# Fitting a helical minibinder to the flagellar chaperone FliS

The flagellar secretion chaperone FliS presents a chemically mixed site, with aliphatic and aromatic side chains lying among acids and bases on several helices. A binder must cover nonpolar surface while leaving charged groups access to water or a partner. Here, a script made swaps in a 71-residue, four-helix minibinder, and each trial was compared with the baseline, the best design up to that point. All structures and outcomes were computed, and none was checked by experiment.

Target sequence: MRGSLQAYKKVSVDSQLSAASPHKIVQMLMAGAIERLIQGKAAMQQGNIPVKGERLGKALDIIISLRSCLSMEDGGDIAKNLDQLYDFMVNQITQANHKNDPQMLDDVIEIIREIKSAWDQIPPEYHNLTAAEVGI

Starting binder: MREDLEELVELMTNGDPKVVIKIGGPPDLAEKIKKLLEGDDDDEGASEKEKKILKILEELLEEEFEEEEEQ

Computed backbone of the complex, before any changes:
Amino acid sequence: MRGSLQAYKKVSVDSQLSAASPHKIVQMLMAGAIERLIQGKAAMQQGNIPVKGERLGKALDIIISLRSCLSMEDGGDIAKNLDQLYDFMVNQITQANHKNDPQMLDDVIEIIREIKSAWDQIPPEYHNLTAAEVGI
Amino acid sequence: MREDLEELVELMTNGDPKVVIKIGGPPDLAEKIKKLLEGDDDDEGASEKEKKILKILEELLEEEFEEEEEQ
């Protein structure tokens, strides 16, 4: 049964990812980063160093990945502002982890929650645009 | 920094949604992820970036699955 459970999980995960819109993928990344920051903050406050490091490291990976997806050549002020905010968040997470300072993580969580809130407001008719439709 | 965040949120909310999508989450990312799930050849354009993002997404969804079982 354990092999069957793992096969079932992979089929479910692959199905969800195959159905995911470009917009949904970014939503999942942002939600994942927020959750990991919250978990890392909690671990930091509990003195649980291994869990803190693991959670904050995963959050960094997600934010760096979001930053790598930005279209800087075509993006104007939106891309520049996003890039600067992601850079700030990476630096703040790194410093919060080094200083063991949970309040610096609150600042990061606030920023990405606001970015995600704006991303969530994009109307559904734009969620599944193809690269050709947006001019890529 | 708060001023930069407020400006960004206004630009994203009041801007052209096609432009916001293009900048923040390009549609070819979803297409490349779907190709990776099908086991397609990396020569078709999947980079290390898309592979890393796929691994992150798989981990996120697997953790959701396991958390539901523990409730």

## Helix 2 and the neighbouring helices

Trial 1 paired I23S with I53L and left predicted binding about the same, so neither swap was kept. Like the isoleucine before it, binder Ser23 lay against target Gly75, Ile78 and Ala79 and formed a backbone hydrogen bond with target Ser71. It also hydrogen-bonded to the Gly75 backbone, perhaps offsetting its smaller nonpolar surface. Binder residue 53, in helix 4, shifted from target Ser65 to Leu29.

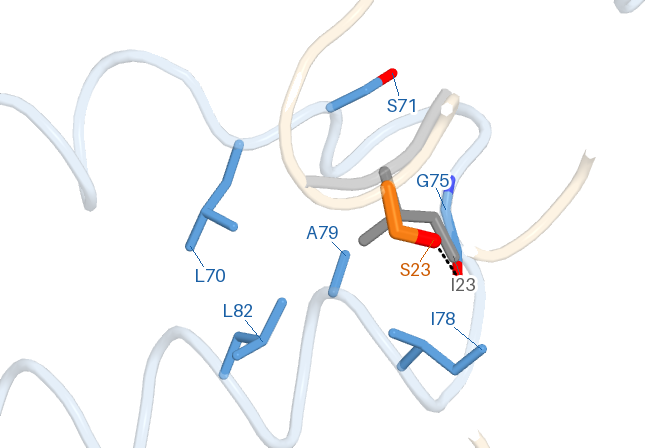
I23S beside target Ser71, Gly75, Ile78 and Ala79, with the old side chain gray, the new one orange and target residues blue. Each close-up shows one of several predicted models, with close polar atoms joined by dashes; some don't hold up in repeat predictions, and the text doesn't count them.

K22R and L37I, in trial 2, made no appreciable difference to predicted binding and were dropped. Binder Arg22 preserved the lysine's salt bridge to target Asp74 and added a hydrogen bond to the backbone of target Val134. In helix 3, binder Ile37 still touched target Asp14 and Leu17, but no longer Ser18.

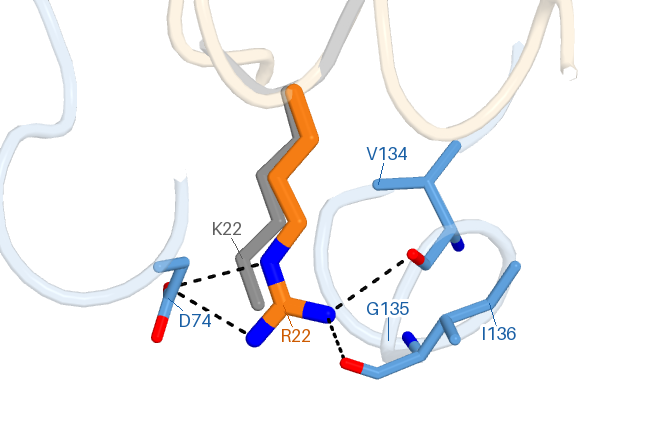
K22R with target Asp74, Val134 and Ile136.

With G24M and G25A in trial 3, predicted binding was stronger, and the pair entered the baseline. Both glycines, at the end of helix 2 and in the following loop, had only grazed the target. Binder Met24 now reached target Leu82 and Trp119, while binder Ala25 met target Pro22, Val26 and Trp119. Filling this nonpolar space probably explained the gain, though the two contributions could not be separated.

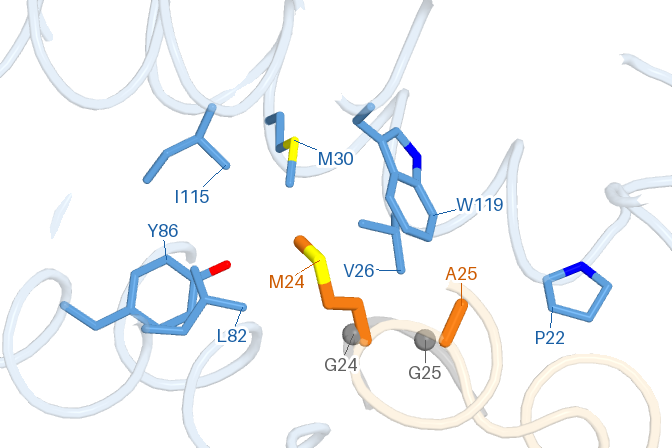
G24M and G25A among target Pro22, Val26, Leu82 and Trp119.

## The terminal helices

Trial 4 introduced D4P and E69T, which strengthened predicted binding and were carried forward. In helix 1, binder Pro4 rested on target Asn81 and Leu85, which the aspartate had scarcely reached. Proline often suits a helix's first turn, where its missing amide hydrogen costs little. At the far end of helix 4, binder Thr69 gave up a salt bridge to target Lys9, while nearby binder Phe65 gained contact with target Leu5. Either swap may have been responsible.

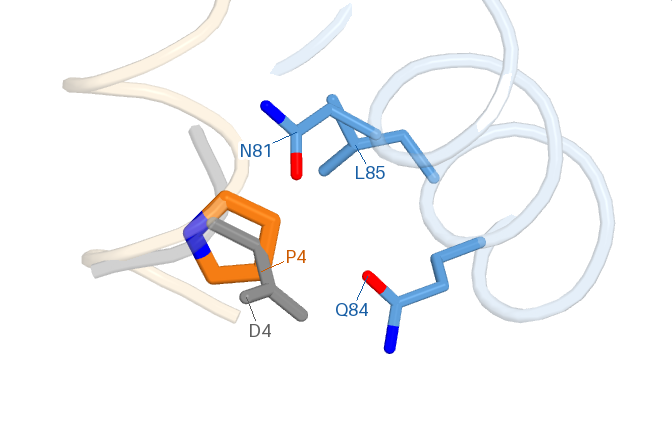
D4P beside target Asn81, Gln84 and Leu85.

Predicted binding was essentially unchanged by E58L and L60Q in trial 5, and the baseline stood. Binder Leu58 replaced an acid close to target Asp14 and settled against target Leu17. Binder Gln60 traded the leucine's contacts with target Gly32 and Arg36 for a hydrogen bond to the backbone of target Met28. The effects may have been small or may have cancelled.

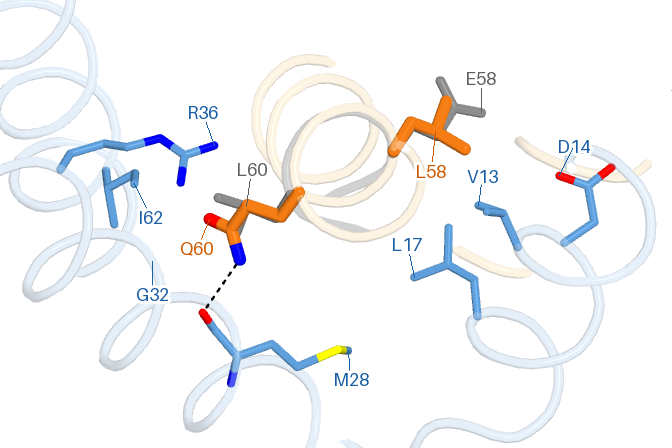
L60Q and E58L with target Asp14, Leu17, Met28, Gly32 and Arg36.

Trial 6 combined F65E with E66G; predicted binding was weaker, and both were discarded. The ring of binder Phe65 had covered target Leu5, Tyr8, Lys9 and Ser12, whereas glutamate hydrogen-bonded to target Ser12 and Gln16. Such bonds, made in competition with water, may have been poor compensation. Glycine at binder position 66 also removed a salt bridge to target Lys9 and could have loosened the helix.

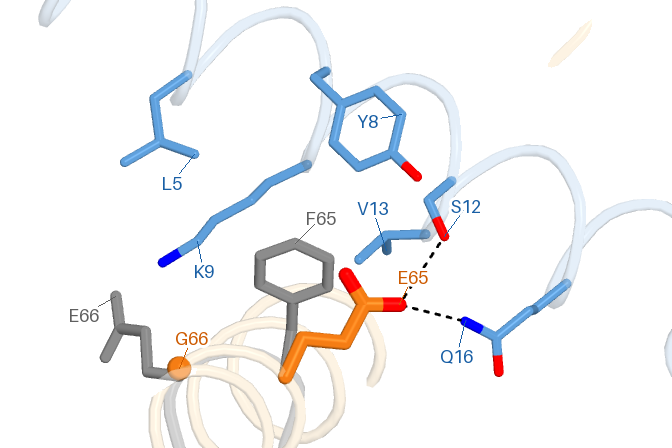
F65E and E66G beside target Leu5, Tyr8, Lys9, Ser12 and Gln16.

L5E and L61I weakened predicted binding in trial 7 and were not retained. Binder Leu5 had nestled among target Leu85, Ile111 and Glu114, but glutamate kept only Ile111. Binder Ile61 preserved the leucine's contacts with target Val13, Gln16, Leu17 and Met28 and added Ser12. The acid at position 5, in a largely nonpolar spot with an acidic neighbour, was therefore the likelier cause.

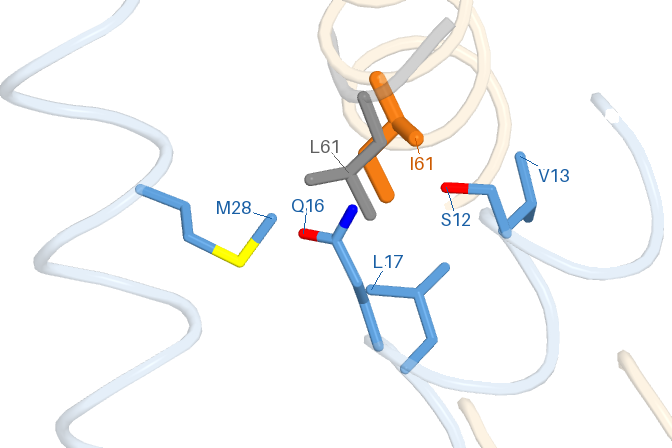
L61I with target Ser12, Val13, Gln16, Leu17 and Met28.

## The faces around target Trp119, Ile62 and Ile78

In trial 8, M12Y and K49H made predicted binding much weaker and were set aside. Binder Met12, in helix 1, had touched target Ala118 and Trp119. Tyrosine retained only Ala118, and binder Leu8 lost target Ile78 and Ile115. Since binder His49 still met target Ser68, as the lysine had, the more plausible explanation was that a rigid ring fitted poorly where flexible methionine had lain.

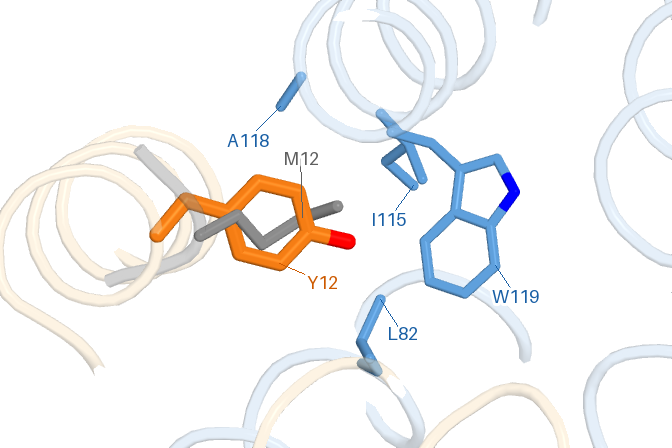
M12Y near target Leu82, Ile115, Ala118 and Trp119.

Predicted binding fell sharply with I56E and E66L in trial 9, leaving the baseline in place. Binder Ile56 had rested on target Asp61 and Ile62. Glutamate touched target Lys58 instead and brought its charge close to Asp61, where repulsion was likely. Binder Leu66 lost the salt bridge to target Lys9 and found no lasting partner. Contacts around helix 3 also rearranged, suggesting a wider shift in pose.

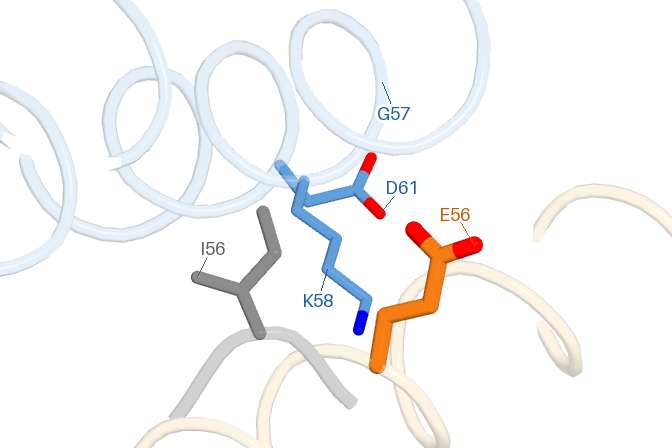
I56E near target Lys58 and Asp61, with the old binder superimposed on the new pose.

Trial 10 tested I23F with E58L, giving much the same predicted binding, and neither was adopted. Binder Phe23 kept the backbone bond to target Ser71 and the contacts with target Ile78 and Ala79, while spreading onto Leu70, Asp74 and Gly75. Binder Leu58 again met target Leu17. The added contact brought no evident benefit.

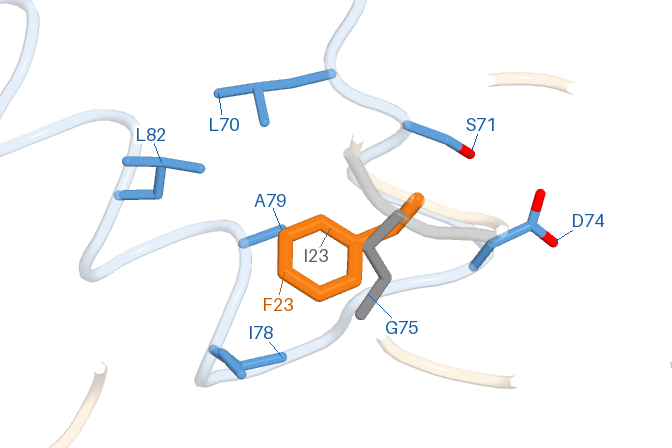
I23F among target Leu70, Ser71, Asp74, Gly75, Ile78 and Ala79.

## Polar margins and nonpolar patches

E7D and F65H gave weaker predicted binding in trial 11 and were rejected. Shortening binder Glu7 drew its charge away from target Asp77 but nearly abolished contact with target Asn81. Binder His65 hydrogen-bonded to target Gln16 in place of the phenylalanine's broad packing, and binder Glu66 lost its bridge to target Lys9. As in trial 6, a polar group appeared a poor substitute for the phenyl ring.

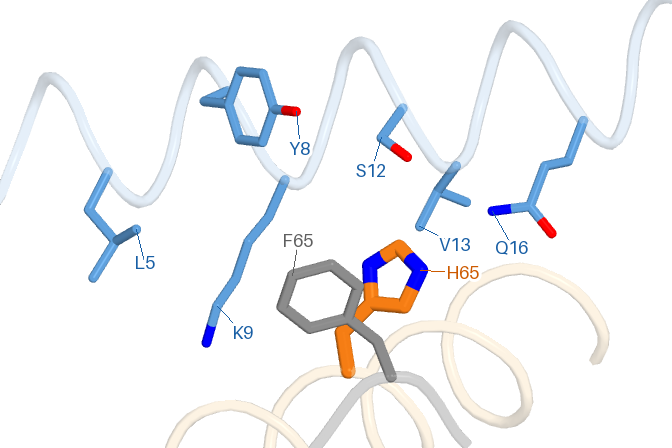
F65H beside target Leu5, Tyr8, Lys9, Ser12 and Gln16.

Trial 12 brought together M1V and L60K, and predicted binding was far weaker, so the baseline remained. At the chain's start, binder Val1 kept target Phe88 and added Ile111. Binder Lys60 left target Gly32 and Arg36 for Met28, and contacts shifted elsewhere. Because neutral glutamine had been tolerated at this position, a positive charge near target Arg36 was a plausible cause.

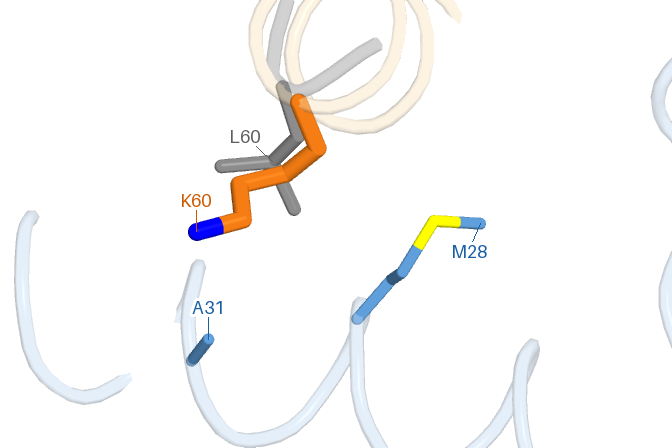
L60K near target Met28 and Ala31, with the old binder superimposed on the new pose.

Predicted binding weakened with K18R and V20H in trial 13, and neither helix 2 swap was kept. Binder Arg18 lay on target Tyr126 and Leu129 just as lysine had. Binder His20, however, only brushed target Trp119 and Ile122, against which valine had fitted closely. This pointed to a preference for a compact nonpolar group at position 20.

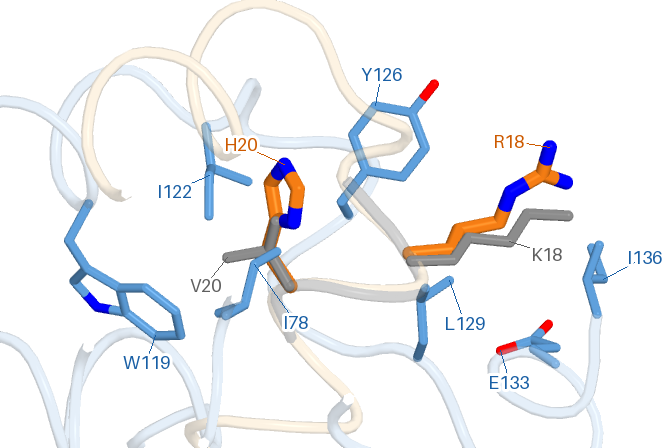
K18R and V20H with target Trp119, Ile122, Tyr126 and Leu129.

Trial 14, with E58A and E62Q, yielded weaker predicted binding and was not carried forward. Binder Ala58 removed the like charge near target Asp14 but made little contact itself. Binder Gln62 lost the glutamate's contact with target Lys9, and binder Phe65 slipped off target Leu5 and Ser12. Removing the acid at 58 had been tolerated earlier, making position 62 the stronger suspect.

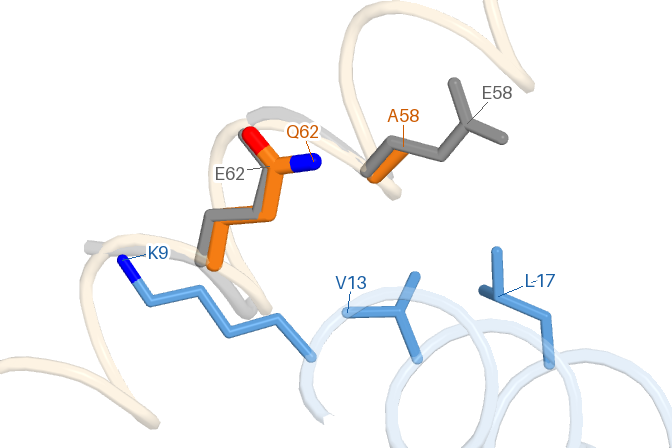
E58A and E62Q near target Lys9, Val13 and Leu17.

M24D and P26I greatly weakened predicted binding in trial 15 and were abandoned. Binder Asp24 lost the methionine's close fit against target Leu82 and Trp119 and placed a charge in mostly nonpolar surroundings, probably at a high cost in lost hydration. In the loop, binder residue 26 moved from target Cys69 to Pro22 and Val26; losing the proline's rigidity may also have mattered.

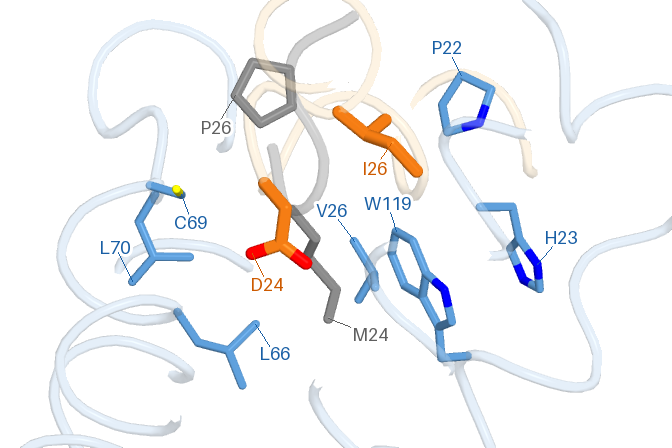
M24D and P26I among target Pro22, Val26, Cys69, Leu70 and Trp119.

For E58Q and E62D in trial 16, predicted binding was weaker, and the baseline was retained. Binder Gln58 replaced a like-charge approach with a hydrogen bond to target Asp14 and touched target Val13, while binder Asp62 still reached target Lys9. These contacts did not explain the decline, although binder Phe65 again lost target Ser12.

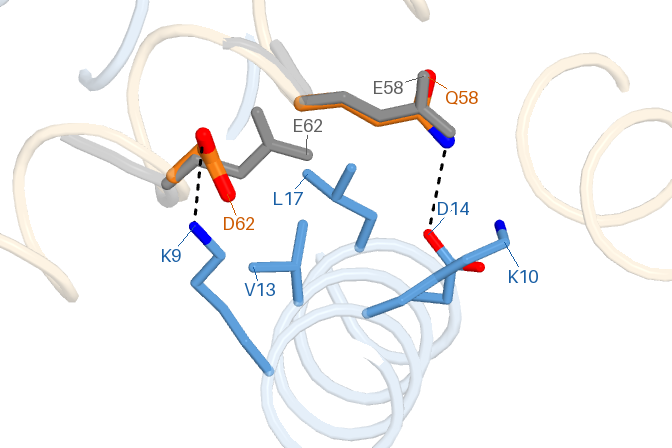
E58Q and E62D with target Lys9, Val13 and Asp14.

## Inward-facing positions along the helices

Trial 17 paired L8R with K34G, producing far weaker predicted binding, and both were dropped. Binder Leu8 had sat among target Ile78, Leu82, Leu85 and Ile115. Arginine kept only Leu85 and hydrogen-bonded to target Asn81, apparently vacating a hydrophobic pocket. Binder Lys34 had only skimmed target Ser18, so glycine removed little contact, though it may have destabilised helix 3.

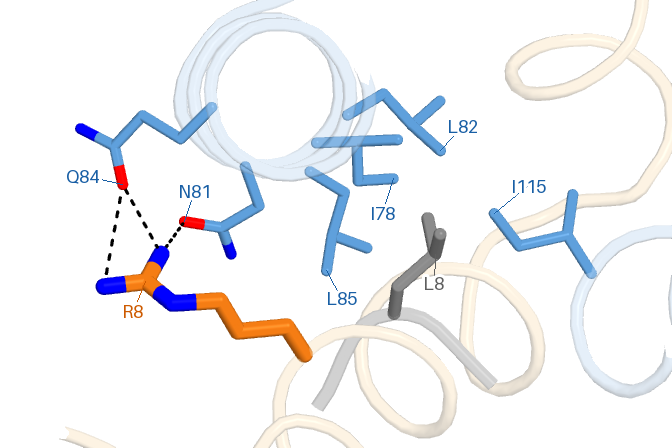
L8R with target Ile78, Asn81, Leu82, Leu85 and Ile115.

I23V and L60I, in trial 18, strengthened predicted binding and joined the baseline. Binder Val23 kept the backbone bond to target Ser71 and its contacts with target Ile78 and Ala79, and added Gly75. Binder Ile60 retained target Gly32 and exchanged Arg36 for Leu29 and Ile62. This more hydrophobic setting may have suited it, but neither swap was tested alone.

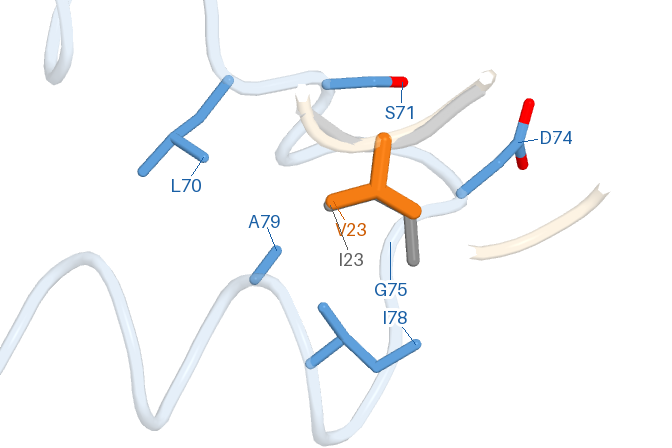
I23V beside target Ser71, Gly75, Ile78 and Ala79.

With L5P and K34A in trial 19, predicted binding was much weaker, and the swaps were discarded. Binder Pro5 still touched target Leu85, Ile111 and Glu114 but lost Ile115, and binder Ala34 made no lasting contact. A second consecutive proline may have distorted helix 1. A role for binder Lys34 could not be excluded, since both trials that replaced it fared badly.

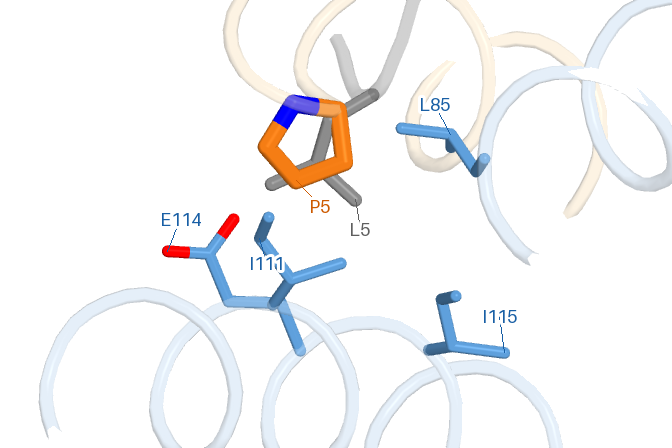
L5P with target Leu85, Ile111, Glu114 and Ile115.

## The complete interface

The best design came from trial 18 and carried D4P, I23V, G24M, G25A, L60I and E69T. Its interface was modelled with confidence, and its predicted binding was far stronger than that of the starting design.

Final binder: MREPLEELVELMTNGDPKVVIKVMAPPDLAEKIKKLLEGDDDDEGASEKEKKILKILEEILEEEFEEETEQ

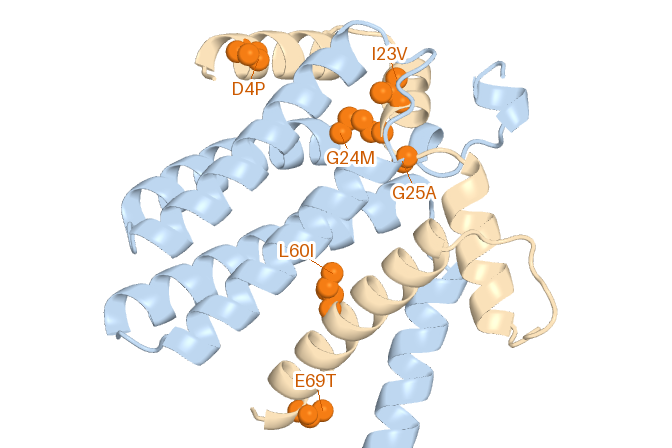
The whole final complex, with the target pale blue, the binder pale orange and side chains that differ from the start shown as orange spheres.

Although paired swaps left individual roles uncertain, the predictions favoured nonpolar side chains sized to their sites. In helix 1, these were binder Leu5 and Leu8 against target Leu85 and Ile115. Around target Trp119, they were flexible Met12 and Met24 and compact Val20 and Ala25 on the binder. In helix 4, binder Ile56 and Ile60 covered target Ile62, and binder Phe65 lay across the target's first helix. Binder position 23 accepted varied side chains while keeping its backbone bond to target Ser71, and position 4 accommodated proline.

At the margin, the predictions favoured keeping binder Glu62 and Glu66 near target Lys9. They disfavoured charges at binder positions 5, 8, 24, 56 and 60, polar replacements at 20 and 65, tyrosine at 12 and proline at 5. New hydrogen bonds were generally a poor trade for lost nonpolar packing in these models.